Redesigning a minibinder for a mycobacterial acyl-CoA thioester hydrolase

The target, an acyl-CoA thioester hydrolase from Mycobacteriaceae (possibly one domain of it): MAELRALTEHPLQRESLMHNAPRPDPARLHRPLYPVLNVVQARYGDMDANGHLNNLALESMHEDVRAVMNSQAFPGVYDASTRPLRLVAAQHVVHFLAESYWPANIESAGGIGRIGRTSFIVCTALFLDGECISVCDTVLVALGADGPTPLPEASRAALEALRLRIESHRAITGSTLKPESP

The starting 67-residue minibinder: MKKLKVRVYDGDKLILSAVVPIDEKSPPASIEGNQFVVRFNGKIETVELKPGITIEMKPIDDDDDDE

Binder residues Gly52 to Pro59 form a strand alongside target Ala90 to Phe96, joined to it by backbone hydrogen bonds. Binder Ile31 to Asn34 meet the target helix beginning at Asn55, while binder Tyr9 and Asp12 reach the target loop from Ala21 to Arg23.

All structures, gains, losses and neutral effects here are computed, not measured. Each variant is made from and compared with the template, the best design so far.

What do p.Ile31Ala and p.Asp65Asn do? Ile31 rests against target Leu56 and Glu59, while Asp65 has no steady contact.

Prediction: The variant is expected to be a much weaker binder. Ala31 only grazes target Asn55 and Leu56, and the binder shifts, losing hydrogen bonds to target Leu56 and Asp48. Alanine is probably too small to brace this region, though its effect is not isolated.

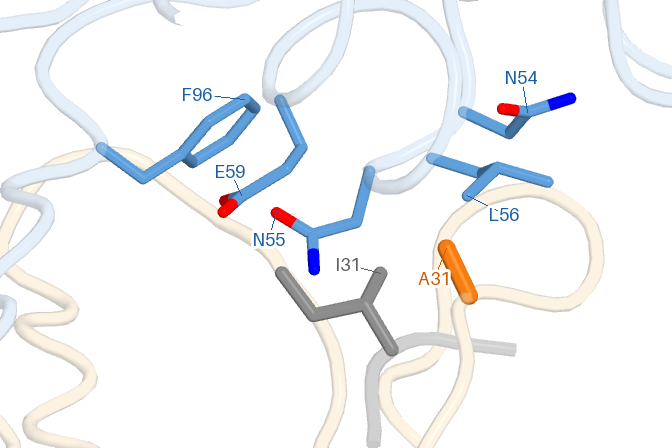
The p.Ile31Ala change, old side chain gray and new orange, with target residues including Leu56 and Glu59 in blue. Dashes in these pictures mark polar contacts in a single prediction; only those that persist from model to model count as bonds in the text.

What about p.Asn34Thr with p.Glu67Arg? Asn34 hydrogen-bonds to target Asp48 and Asn55 and lies against Asn54. Glu67 has no regular partner.

Prediction: The pair is predicted to be strongly deleterious, and the binder can no longer be placed reliably. Short, branched threonine may be unable to reproduce the amide's hydrogen bonds, although the charge reversal in the tail could contribute.

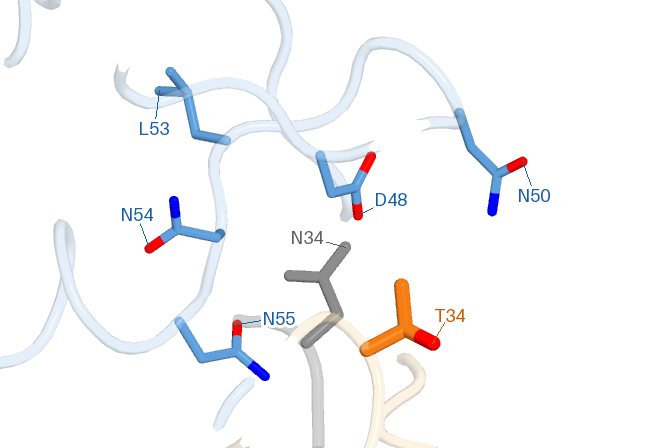
The p.Asn34Thr change near target Asp48, Asn54 and Asn55.

How do p.Leu14Phe and p.Ala18Arg fare? Both sit in the binder's second strand, without steady target contact.

Prediction: This variant is inferior by the score. Neither new residue engages the target, but the binder moves, Gly33 losing its backbone bond to target Leu56 and Ile53 its packing against target Phe96. The added bulk may act through the binder's own fold.

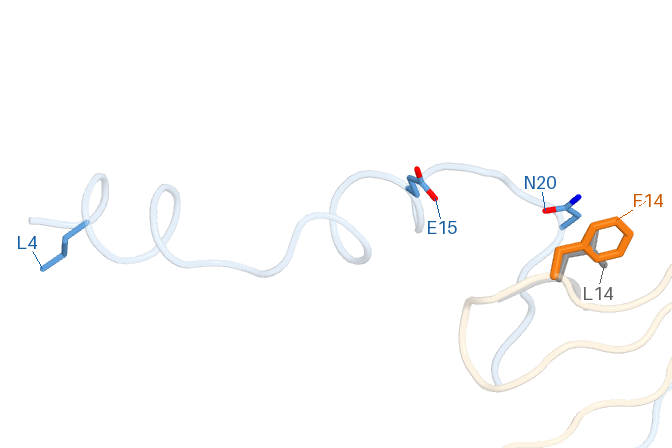
The p.Leu14Phe change with target Leu4, Glu15 and Asn20.

What follows from p.Glu56Met and p.Asp61Glu? On the pairing strand, Glu56 hydrogen-bonds to target Gln91 and touches Val93, while Asp61 makes no lasting contact.

Prediction: Together they are predicted to stabilize the complex, and both enter the template. Met56 keeps the Val93 contact without the hydrogen bond. Binder Thr54 gains a bond to the backbone of target Pro22, while Tyr9 slips off target Ala21. Methionine plausibly suits the nonpolar valine better than a carboxylate does, but the credit belongs to the pair.

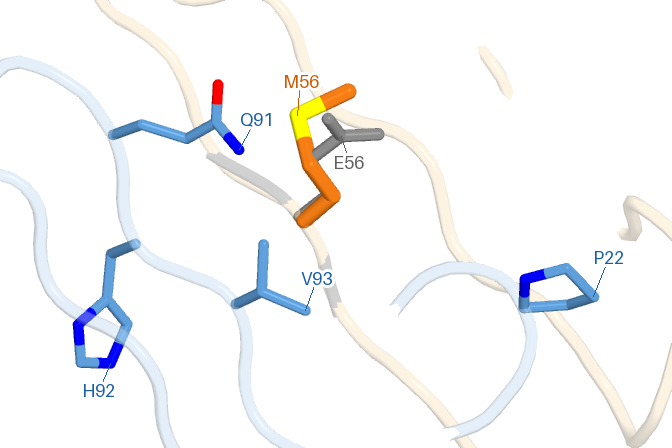
The p.Glu56Met change beside target Gln91 and Val93.

What happens with p.Leu49Phe and p.Pro51Glu, in the loop before the pairing strand? Leu49 nestles against target Asn55 and Phe96, and Pro51 against target Leu97, Ala98 and Glu99.

Prediction: The changes are predicted to destabilize the complex severely, and no dependable arrangement emerges. Phenylalanine may crowd the site, or glutamate may loosen the loop and repel target Glu99.

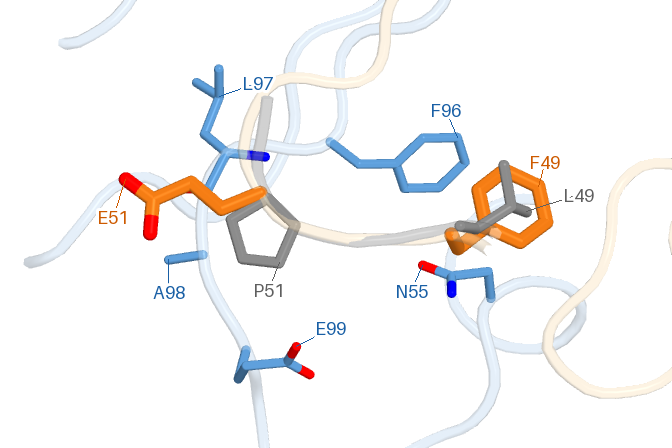
The p.Leu49Phe and p.Pro51Glu changes laid onto the template's pose, near target Asn55 and Phe96 to Glu99.

What is the effect of p.Gly11Asn? This loop glycine only brushes target Pro22.

Prediction: The change is predicted to be neutral and is not kept. Although the binder shifts, asparagine makes the same glancing contact, so it probably has little to engage.

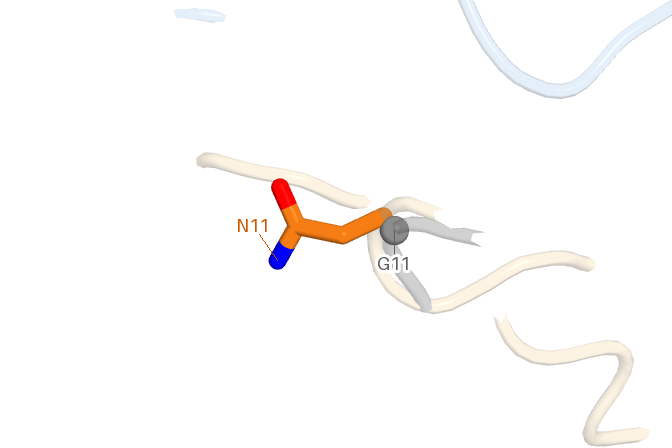
The p.Gly11Asn change, with no target residue close enough to draw.

How do p.Asp12Ala and p.Gly52Ile play out? Asp12 forms a salt bridge with target Arg23, and Gly52 pairs its backbone with target Phe96.

Prediction: The variant is far inferior by the score, with no trustworthy placement on the target. Alanine cannot form the salt bridge, and a branched side chain may not fit where glycine starts the strand. Either could be responsible.

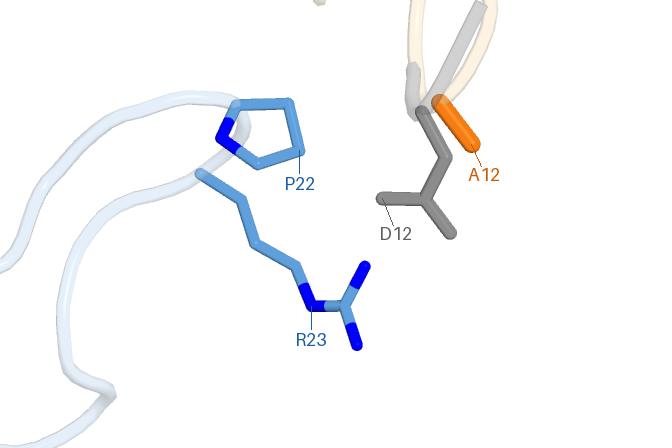
The p.Asp12Ala change laid onto the template's pose, near target Pro22 and Arg23.

What does p.Thr54Gln do? Thr54 lies against target His95 and hydrogen-bonds both to it and to the backbone of target Pro22.

Prediction: This single change is predicted to be highly deleterious. Gln54 keeps the His95 interactions and reaches target Val93, but drops the Pro22 bond. Despite some new packing elsewhere, binder Tyr9 leaves Pro22 and Asn34 loses contacts with target Asn54 and Asn55. Compact threonine seems better sized to link the target's strand and loop.

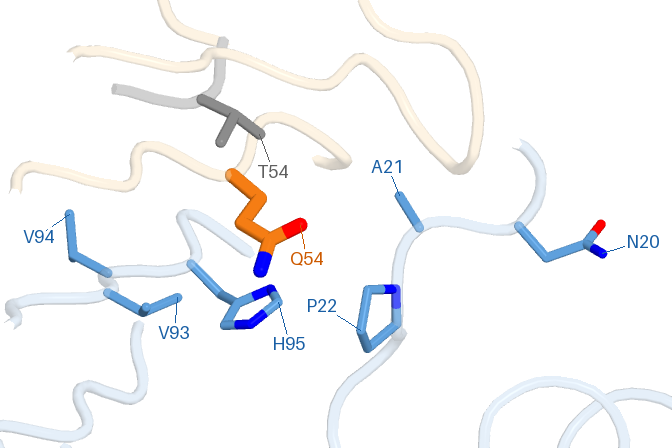
The p.Thr54Gln change among target Pro22, Val93 and His95.

What comes of p.Thr46Val with p.Met57Glu? Thr46 has no steady target contact. Met57 leans on target His92 and pairs with its backbone.

Prediction: The variant is expected to be a stronger binder and becomes the template. Glu57 keeps only the backbone bond, and Val46 stays out of the interface. Binder Ile31 gains packing against target Phe96 as Ile55 loses it, and Asn34 gives up a bond to target Asn55. These contacts do not readily explain the gain.

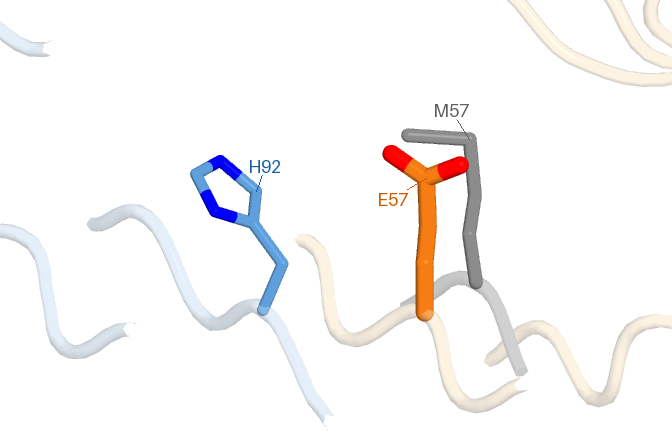
The p.Met57Glu change beside target His92.

And p.Lys58Tyr? The lysine, on the pairing strand, just skims target Ala90 and Gln91.

Prediction: Tyrosine is predicted to destabilize the complex. It settles against Gln91, and binder Asn34 regains its bond to target Asn55, but Ile31 loses its packing there. Accommodating the ring may compromise the fit at the helix.

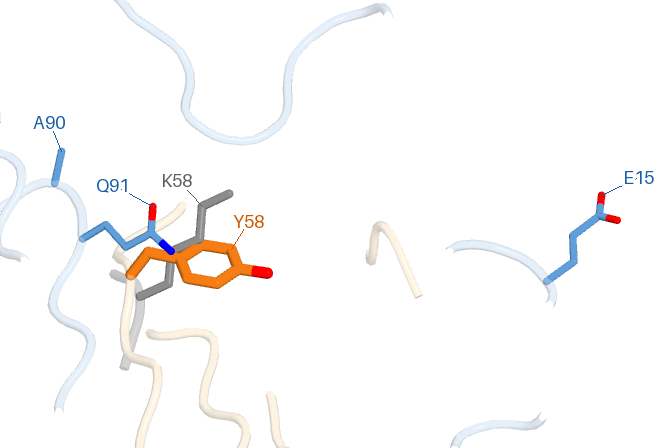
The p.Lys58Tyr change near target Glu15, Ala90 and Gln91.

How does p.Pro59Leu fare? Pro59 sits against target Ala90, toward the end of the strand pairing.

Prediction: The change is predicted to be beneficial and joins the template. Leu59 keeps the packing and adds a backbone hydrogen bond with Ala90. Proline has no amide hydrogen to donate, so replacing it probably lets the pairing extend.

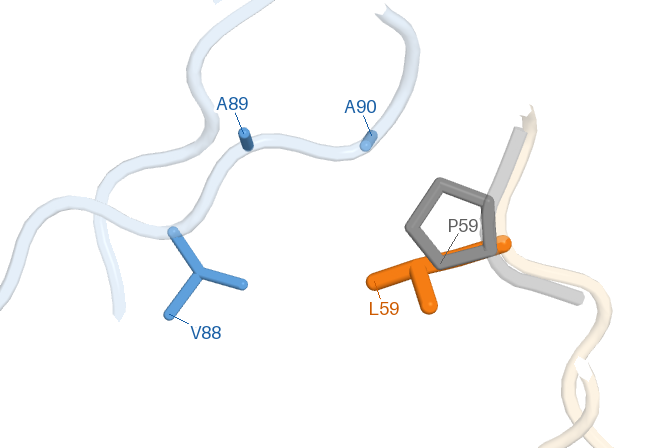
The p.Pro59Leu change by target Val88 to Ala90, with the old binder laid onto the new pose.

What about p.Arg7Lys with p.Asp12Glu? Arg7 has no regular target partner, while Asp12 makes the salt bridge to target Arg23.

Prediction: The variant is about level by the score, so the template stands. Glu12 touches target Pro22 and Arg23 without the salt bridge. That bridge thus looks replaceable, which casts more suspicion on p.Gly52Ile in the earlier pair.

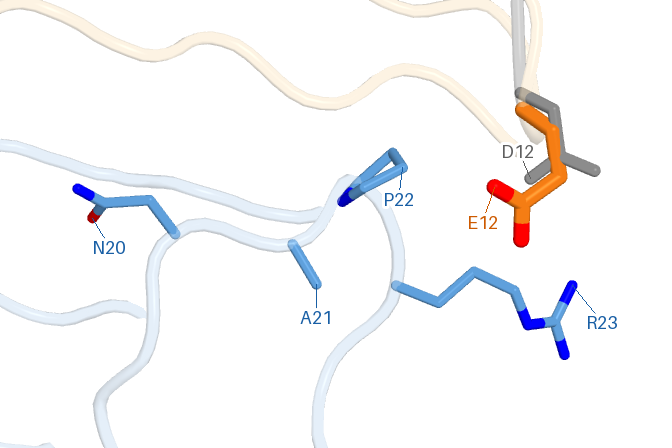
The p.Asp12Glu change along target Asn20 to Arg23.

What do p.Ser17Met and p.Asp64Ile do? Neither the strand serine nor the tail aspartate consistently meets the target.

Prediction: The pair is predicted to be neutral and is left behind. Met17 grazes target Arg5, Ile64 finds no partner, and binder Thr54 picks up packing against target Pro22. These additions apparently count for little.

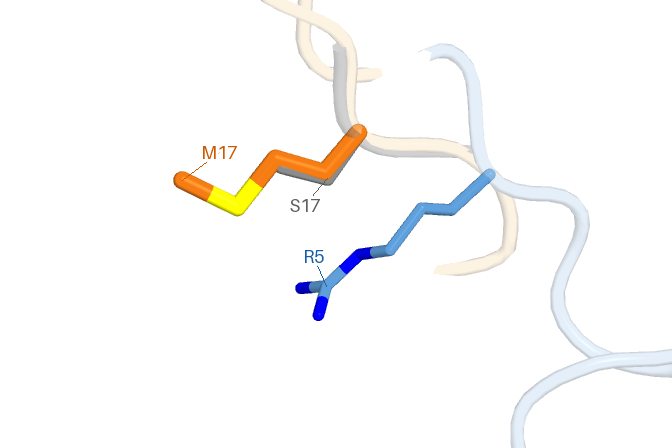
The p.Ser17Met change near target Arg5, with the old binder laid onto the new pose.

What results from p.Lys5Arg and p.Arg7Met? Both positions lie in the binder's first strand, without lasting target contact.

Prediction: The variant is expected to bind about as strongly as the template, which stays. The binder shifts, but neither new side chain engages the target, likely explaining the tolerance.

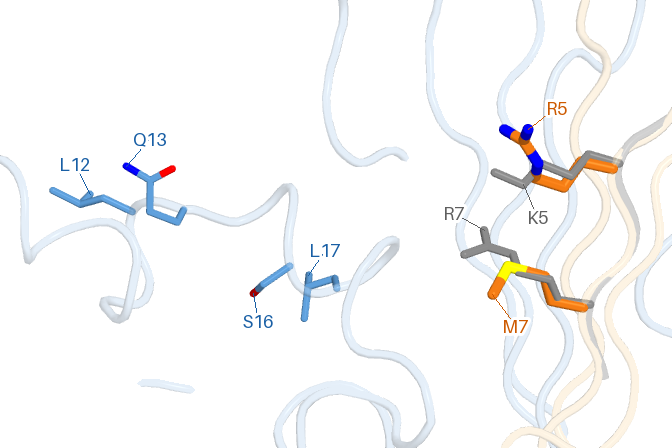
The p.Lys5Arg and p.Arg7Met changes with target Leu12, Gln13, Ser16 and Leu17.

How do p.Glu57Gln and p.Leu59Ile compare? Glu57 pairs its backbone with target His92, while Leu59 both pairs with and rests against target Ala90.

Prediction: The changes are predicted to be neutral and are not adopted. Both backbone bonds survive, though the packing against Ala90 goes. This suggests that neither the charge at 57 nor leucine's exact shape at 59 is essential.

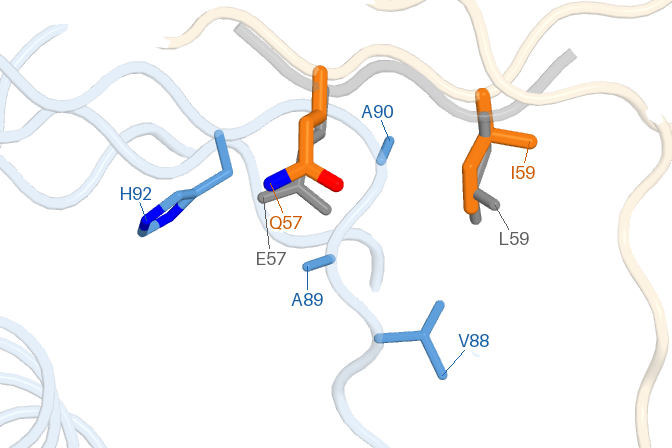
The p.Glu57Gln and p.Leu59Ile changes opposite target His92 and Ala90.

The best design overall carries p.Thr46Val, p.Glu56Met, p.Met57Glu, p.Pro59Leu and p.Asp61Glu. It is far superior to the start by the score, and its interface is modelled with confidence.

Its sequence: MKKLKVRVYDGDKLILSAVVPIDEKSPPASIEGNQFVVRFNGKIEVVELKPGITIMEKLIEDDDDDE

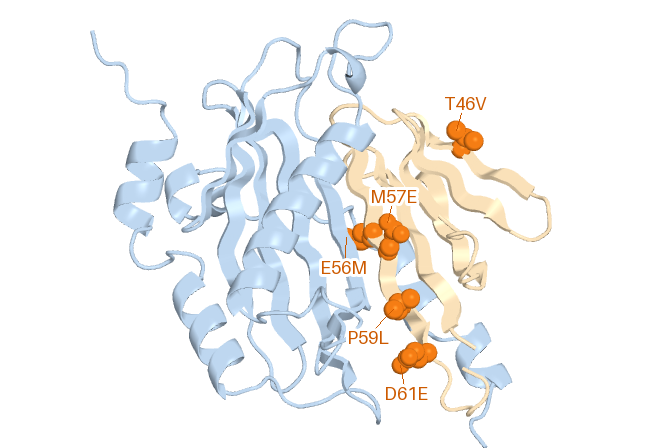
The final complex, target pale blue and binder pale orange, with side chains that differ from the start as orange spheres.

Against this target, the predictions favor a binder strand whose backbone pairs with target Ala90, His92, Val94 and Phe96. Binder position 59 does best with a residue that can donate a backbone hydrogen bond, such as leucine or isoleucine. Compact threonine is preferred at 54, opposite target His95. Methionine at 56 and glutamate at 57 are also favored, though each arrives with a second change.

Around that strand, the predictions favor keeping the binder's hydrophobic Ile31 against the target helix, the Asn34 amide by target Asp48 and Asn55, and the Leu49, Pro51 and Gly52 turn beside target Phe96 to Glu99, all on evidence from paired changes. They argue against glutamine at 54, tyrosine at 58, proline at 59, and adding bulk at 14 and 18 together.